# Fitting an antibody Fv to a bacterial killer protein

A tryptophan, set in a β-strand and accompanied by arginine-rich loops, marks the site studied here on the plasmid maintenance system killer protein of Bradyrhizobium. The binder is an antibody Fv, made of a VH and a VL domain. Every structure and every effect on binding described below is a computer prediction, with no measurement behind it.

Target sequence: MNTFADERTEDVFHGRHRTDVPESVARRAARQIDILLAAARLEDCRIAGRGRIAKRRNTAPPTFCCNTEGQWWITFQWQLEKAVNIALEDTG

Starting Fv: VH: EVQLVESGGGLVQPGGSLRLSCAASEFTISKYGMSWVRQAPGKGLEWVSVILESEDIYYADSVKGRFTISRDNSKNTLYLQMNSLRAEDTGVYYCARESFNRFNYWGQGTLVTVSS VL: DIQMTQSPSSLSASVGDRVTITCQASQDDDSFLNWYQQKPGKAPKLLIFDVDLLQTGVPSRFSASGSGTDFTFTISSLQPEDIATYYCHQSTDDSSTFGQGTRLEIK

Modelled complex:
Amino acid sequence: MNTFADERTEDVFHGRHRTDVPESVARRAARQIDILLAAARLEDCRIAGRGRIAKRRNTAPPTFCCNTEGQWWITFQWQLEKAVNIALEDTG
Amino acid sequence: EVQLVESGGGLVQPGGSLRLSCAASEFTISKYGMSWVRQAPGKGLEWVSVILESEDIYYADSVKGRFTISRDNSKNTLYLQMNSLRAEDTGVYYCARESFNRFNYWGQGTLVTVSS
Amino acid sequence: DIQMTQSPSSLSASVGDRVTITCQASQDDDSFLNWYQQKPGKAPKLLIFDVDLLQTGVPSRFSASGSGTDFTFTISSLQPEDIATYYCHQSTDDSSTFGQGTRLEIK
Repeated sequence: MNTFADERTEDVFHGRHRTDVPESVARRAARQIDILLAAARLEDCRIAGRGRIAKRRNTAPPTFCCNTEGQWWITFQWQLEKAVNIALEDTG
Repeated sequence: EVQLVESGGGLVQPGGSLRLSCAASEFTISKYGMSWVRQAPGKGLEWVSVILESEDIYYADSVKGRFTISRDNSKNTLYLQMNSLRAEDTGVYYCARESFNRFNYWGQGTLVTVSS
Repeated sequence: DIQMTQSPSSLSASVGDRVTITCQASQDDDSFLNWYQQKPGKAPKLLIFDVDLLQTGVPSRFSASGSGTDFTFTISSLQPEDIATYYCHQSTDDSSTFGQGTRLEIK
């Protein structure tokens, strides 16, 4: 199981420059990912979503999401008591 | 720009069949959930069916067993096969793209009229 | 399945008025709750998603809030171009449901 779903998300978390992600989105996403990686329980992930974590419908394994900014979302799965496959997505 | 264009509507007798198409442009149809939403004259919106990016398919109870949703990825086109049509199926049929449980793009609709 | 009940079914208001529409879901499901505008003869347009997030390009006079089963949509200062029918919407794993709609007129 990978911590990040893709290179873009990993770059954003580590503060590496991306031309395909607005700077404000990158800063917010990095903070949200910090919270997700520090979470001990799934319900602790609500802090990244400001009290709200939504479940993306009909996903297996269950995929959770929280809004970063506008149409930008972070998705993740909860496995082995940690957030995995974290992705920053532009949902258009 | 993202566009969805429905076609195939028309006048059909009760018990008849009709196939609707929705041609998509500027995005790959298989990467999104795609839904049909209908609206009877002067009435509200009613969700009909979805095919998700996972290929899972769901129907409203009112159309189960009579309607079949499908898509042809090589043509980037969504379909709705409607069989055993009833008067209450009359309405404008919209094609809608779903992203994170919301319909962020809609076509302009195609009219289906079921009457004698 | 979740049922969505909007109130009121219709209303008339003057330009500049604050307009409030409510939506009640039959179950608390932590599902996304969205709001759409449909102008006469047009396809619906997404205004608000995930309870209170404004779609890009939507004027700031539109807002929404809610939690659990009770949700509210507000136009802070009604404009003539806001004549439309407004729908709330929620999806579950296997279905999607709209409220019955609220028809808004300018008097």

Residues are numbered sequentially along each chain, not by an antibody scheme. Binder residues are labelled VH or VL, and all others belong to the target. In the starting model, VH Phe100 lies against Arg56, Cys65, Trp73, Thr75 and Thr91. CDR-L2 faces Arg52, Asn67 and Trp73, while CDR-H2, CDR-H3 and CDR-L3 gather around Arg57 and Asn58. Each variant carries one substitution and is compared with the parent, the best design up to that point.

## The light-chain edge and CDR-H3

The VL L53V variant, altered in CDR-L2, is predicted to bind about as well as its parent. Valine is shorter than leucine but still rests against Asn67, which seems to suffice in this setting. A salt bridge also appears between VL Asp30 and Arg46, without evident benefit. Leucine stays.

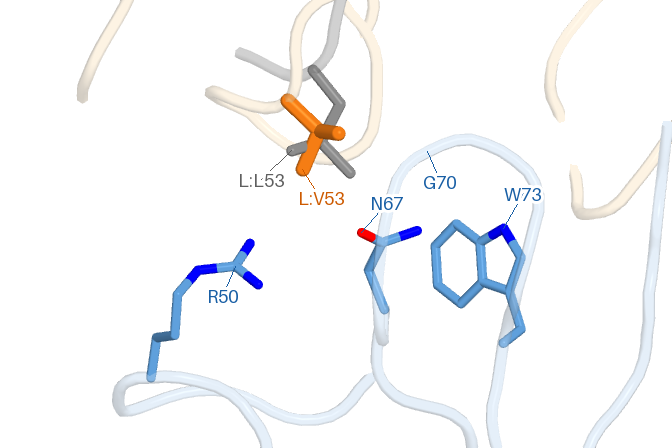
VL L53V near target Arg50, Asn67, Gly70 and Trp73, with the old side chain in gray, the new one in orange and target residues in blue. Here and below, any dashes link polar atoms that lie close in one sampled model; the text follows the consensus of the predictions, so the two can differ.

With VH N101T in CDR-H3, the score is essentially unchanged. Asparagine and threonine are both small and polar, and each lies against Arg57. The exchange preserves that contact, and the parent is kept.

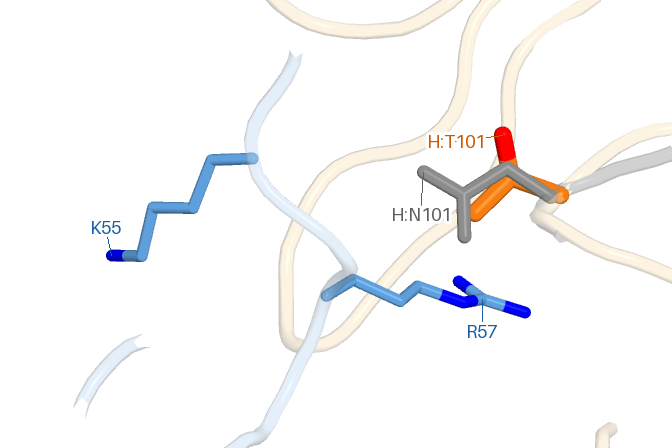
VH N101T beside target Lys55 and Arg57.

VL D30K, in CDR-L1, also scores level with the parent. The aspartate only grazes Arg46, and the lysine only brushes Ala54 and Lys55. Reversing a charge probably matters little when neither side chain is closely engaged. The substitution is set aside.

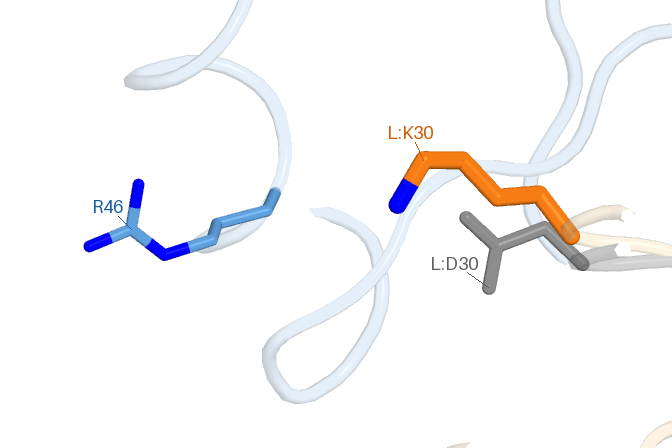
VL D30K with target Arg46.

The CDR-H3 substitution VH R102Y is predicted to bind better. Arginine makes a hydrogen bond to Thr91, whereas tyrosine both packs against and hydrogen-bonds to Gln71 and Trp73. Elsewhere, VH Asn104 gains a hydrogen bond to the Thr91 backbone, and VL Asp50 and VL Asp52 form salt bridges with Arg50. A ring with a polar tip plausibly suits the amide and indole it meets, and removing a positive charge may help against so basic a site. This variant becomes the parent.

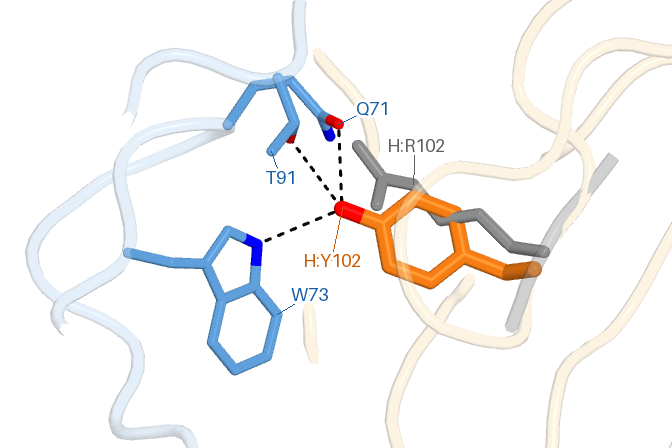
VH R102Y among target Gln71, Trp73 and Thr91.

## The patches at Asn58 and Asn67

In CDR-H2, VH S54N makes no appreciable difference to predicted binding. The serine has no persistent contact with the target, and the longer asparagine only just reaches Asn58. Serine is retained.

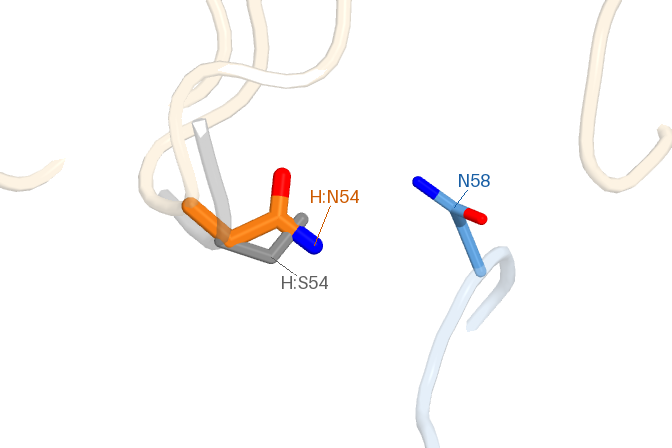
VH S54N near target Asn58.

VL L53K is expected to be a weaker binder. In this parent, leucine packs against Arg50 as well as Asn67. Lysine keeps the Asn67 contact but brings its positive charge close to Arg52, a likely source of repulsion. The salt bridge from VL Asp50 to Arg50 disappears, as do hydrogen bonds from VH Ser99 and VH Asn101 to the backbones of Thr91 and Arg57, respectively. The variant is dropped.

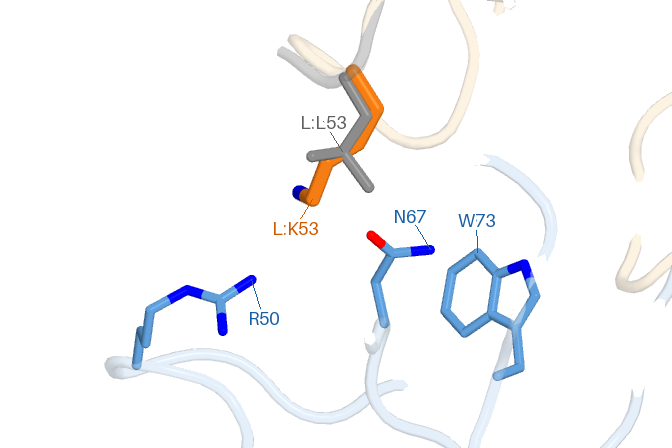
VL L53K with target Arg50, Asn67 and Trp73.

At the same position, VL L53F scores far below the parent. Phenylalanine touches Arg50 and Asn67 just as leucine does, so its own contacts do not explain the fall. Around it, however, VL Asp50 and VL Asp52 lose their salt bridges to Arg50, with the latter turning to Arg52, and VH Tyr102 no longer packs on Gln71. The rigid ring may be too bulky to fit without disturbing its neighbours. Leucine remains.

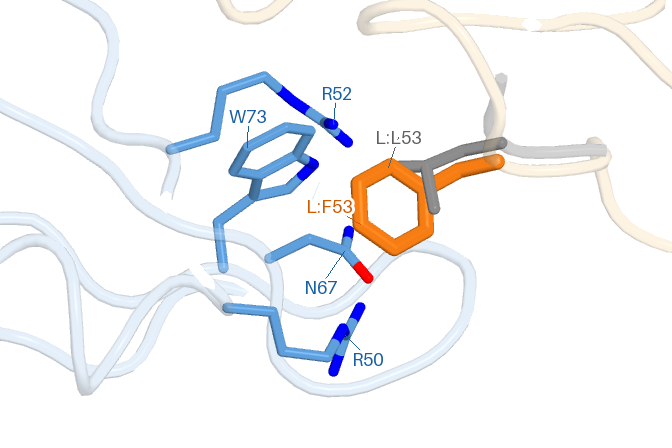
VL L53F among target Arg50, Arg52, Asn67 and Trp73.

VL T92K, in CDR-L3, is predicted to bind much like the parent. Threonine's contribution is a main-chain hydrogen bond to Arg57, a residue that the lysine hardly contacts. Hydrogen bonds from VH Asp56 and VL Asp93 to Asn58 are lost, along with that from VH Ser99 to Thr91, while CDR-L2 engages Arg52 more fully. These shifts may roughly cancel, and threonine is kept.

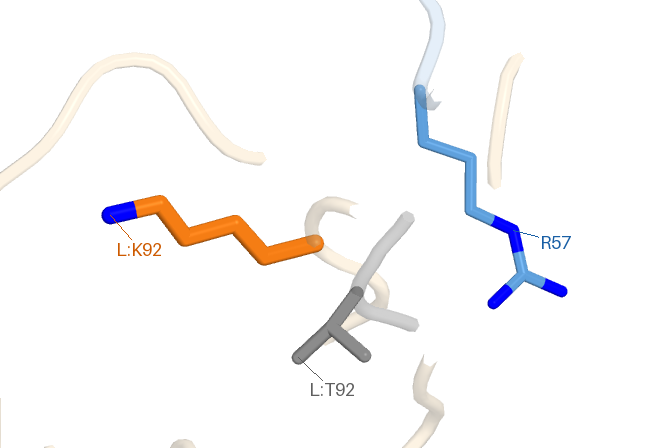
VL T92K beside target Arg57.

Shortening a CDR-H2 side chain with VH L52A leaves the score about where it was. Alanine still touches Asn58, which suggests that leucine's extra carbons add little. VH Asp56 and VH Tyr58 lose their hydrogen bonds to Asn58, and VL Asp50 loses its bridge to Arg50, but new contacts form with Arg57 and Arg52. The parent stands.

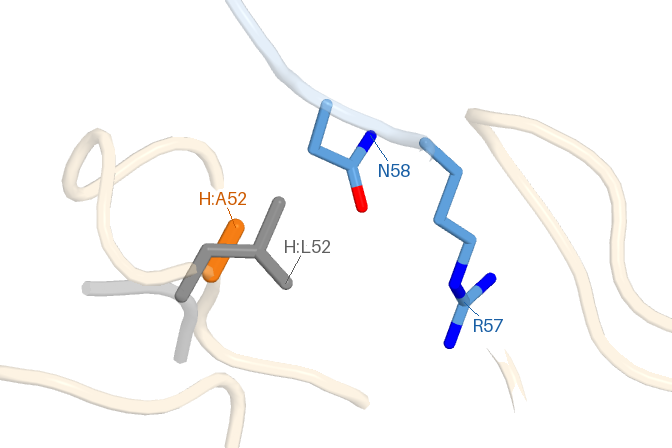
VH L52A with target Arg57 and Asn58.

## CDR-L2 and the arginines it faces

The VL D50Y variant is expected to be neither a stronger nor a weaker binder. Aspartate forms salt bridges with Arg50 and Arg52 and touches Trp73. Tyrosine gives up the charge pairing, but packs against Arg52, Ala54 and Trp73 and makes a main-chain hydrogen bond to Arg52. Meanwhile, VL Asp52 switches its salt bridge from Arg50 to Arg52. Aromatic packing appears to compensate for the lost charge without surpassing it, so aspartate stays.

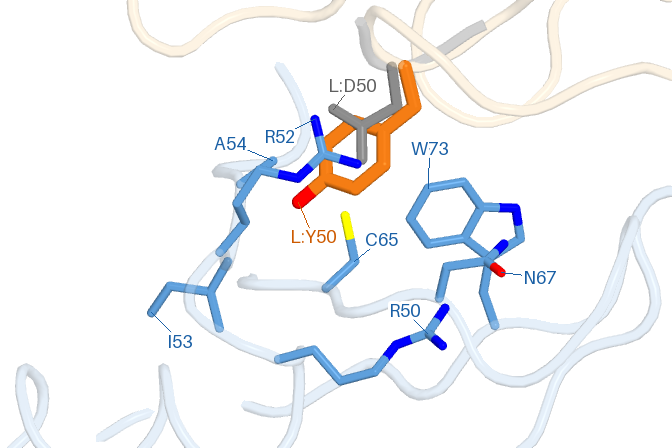
VL D50Y among target Arg50, Arg52, Ile53, Ala54, Cys65, Asn67 and Trp73.

VL L53N is predicted to bind worse. Where leucine lies against Arg50 and Asn67, the smaller, polar asparagine makes only a glancing contact with Asn67. VH Tyr102 loses both its hydrogen bond and its packing with Gln71, and VH Ser99 lets go of the Thr91 backbone. Leucine's nonpolar bulk may help to seat this side of the interface, and it is retained.

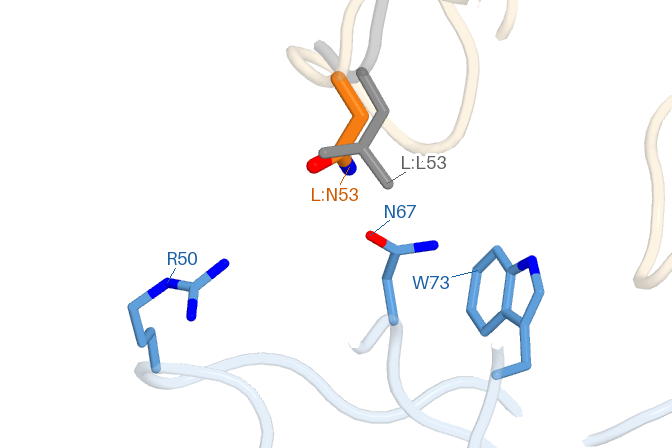
VL L53N near target Arg50, Asn67 and Trp73.

## The heavy-chain loops and neighbouring CDR-L2

VH L52F scores above the parent. Leucine reaches only Asn58, whereas phenylalanine covers both Asn58 and Arg57, although VH Tyr58 gives up its own packing on Asn58. An aromatic face can lie favourably along an arginine side chain. That added reach would explain why phenylalanine helps while leucine and alanine are about equivalent. The substitution is carried forward in a new parent.

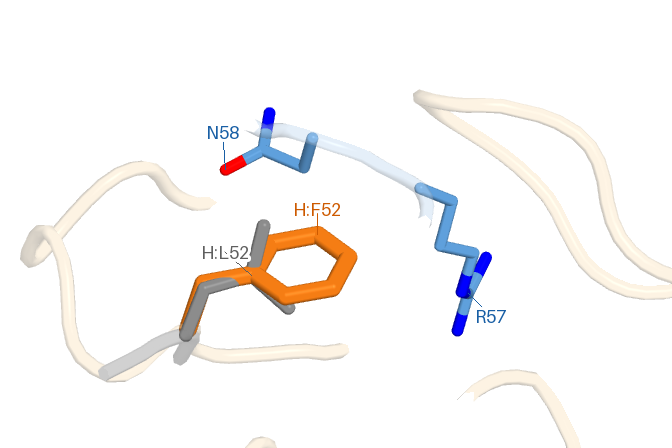
VH L52F beside target Arg57 and Asn58.

On this background, VH S54N again has no clear effect on predicted binding. Serine now hydrogen-bonds to Asn58, and asparagine reduces that to a marginal contact. The bond seems to be worth little, perhaps because other residues already hold Asn58. Serine is left in place.

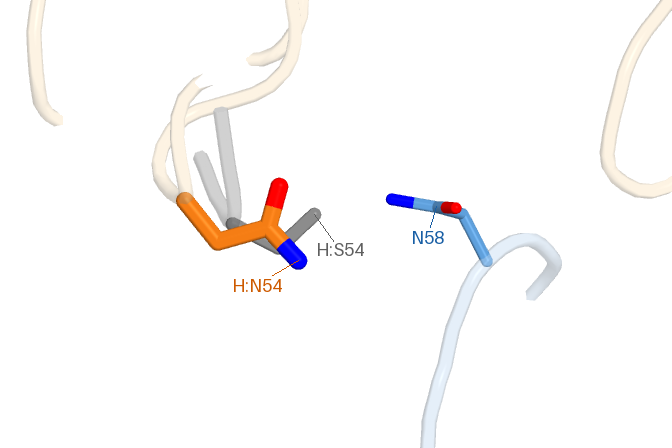
VH S54N with target Asn58, on the VH Phe52 background.

The VH F100I variant, altered in CDR-H3, is expected to be a stronger binder. Isoleucine keeps phenylalanine's packing against Arg56, Cys65 and Trp73 but no longer reaches Thr75 or Thr91. Elsewhere, VL Asp52 gains a salt bridge to Arg52. The contacts alone do not readily account for the improvement, though a compact, branched side chain may let the surrounding loops settle more comfortably. This variant becomes the parent.

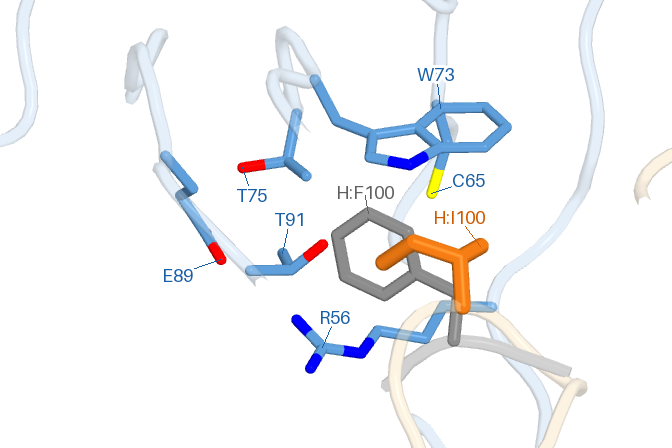
VH F100I among target Arg56, Cys65, Trp73, Thr75, Glu89 and Thr91.

Made on this parent, VL L53V is predicted to bind worse. Valine packs on Gly70 instead of Asn67, and Gln71 loses its contacts with VH Tyr102 and its hydrogen bond with VH Asn104. The same substitution is neutral in the starting design, which lacks these Gln71 interactions. Leucine's length may therefore matter more once CDR-H3 engages Gln71, a reminder that a result can depend on its background. Leucine is kept.

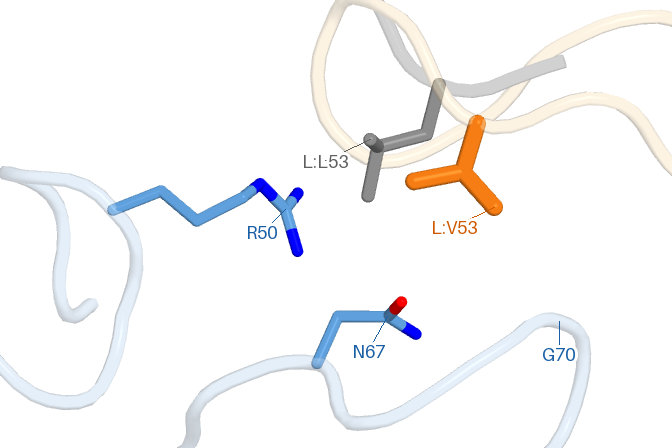
VL L53V near target Arg50, Asn67 and Gly70, on the VH Ile100 background.

## What the target asks of a binder

The best design combines VH R102Y, L52F and F100I with an unchanged VL. It is predicted to bind far better than the starting Fv, and its interface is modelled with confidence.

Final Fv: VH: EVQLVESGGGLVQPGGSLRLSCAASEFTISKYGMSWVRQAPGKGLEWVSVIFESEDIYYADSVKGRFTISRDNSKNTLYLQMNSLRAEDTGVYYCARESINYFNYWGQGTLVTVSS VL: DIQMTQSPSSLSASVGDRVTITCQASQDDDSFLNWYQQKPGKAPKLLIFDVDLLQTGVPSRFSASGSGTDFTFTISSLQPEDIATYYCHQSTDDSSTFGQGTRLEIK

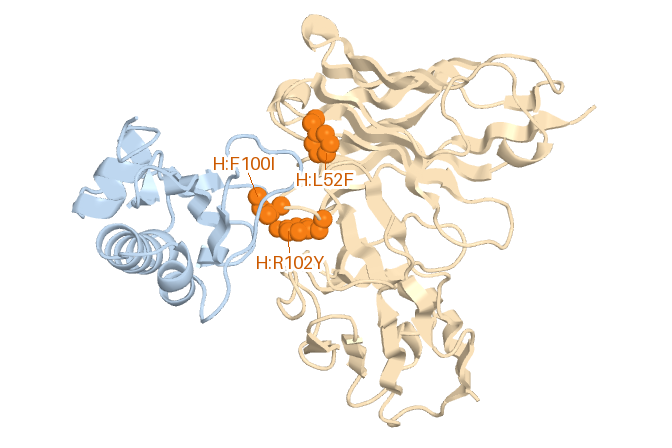
The whole final complex, with the target in pale blue, the binder in pale orange and the side chains that differ from the start as orange spheres.

The predictions favor an interface built around the target's Trp73 and its Arg57–Asn58 loop. At Trp73, they prefer a compact hydrophobe at VH position 100, where isoleucine also meets Arg56 and Cys65, and a tyrosine at VH position 102 that can pack and hydrogen-bond with Gln71 as well. At Arg57 and Asn58, they favor an aromatic ring at VH position 52 that spans both residues. This ring is accompanied in the model by a salt bridge from VH Glu98 and by hydrogen bonds from CDR-H2 and CDR-L3.

On the light-chain side, VL Asp50 and VL Asp52 pair with Arg52, although tyrosine serves about equally at VL position 50. The substitutions tried at VL positions 30 and 92 and VH positions 54 and 101 make little predicted difference. VL position 53 is much less forgiving, and the predictions favor leucine there, against Asn67. The things to avoid at that position are a bulky aromatic ring, a positive charge near Arg52 and, once CDR-H3 holds Gln71, a shorter side chain, whether polar or nonpolar.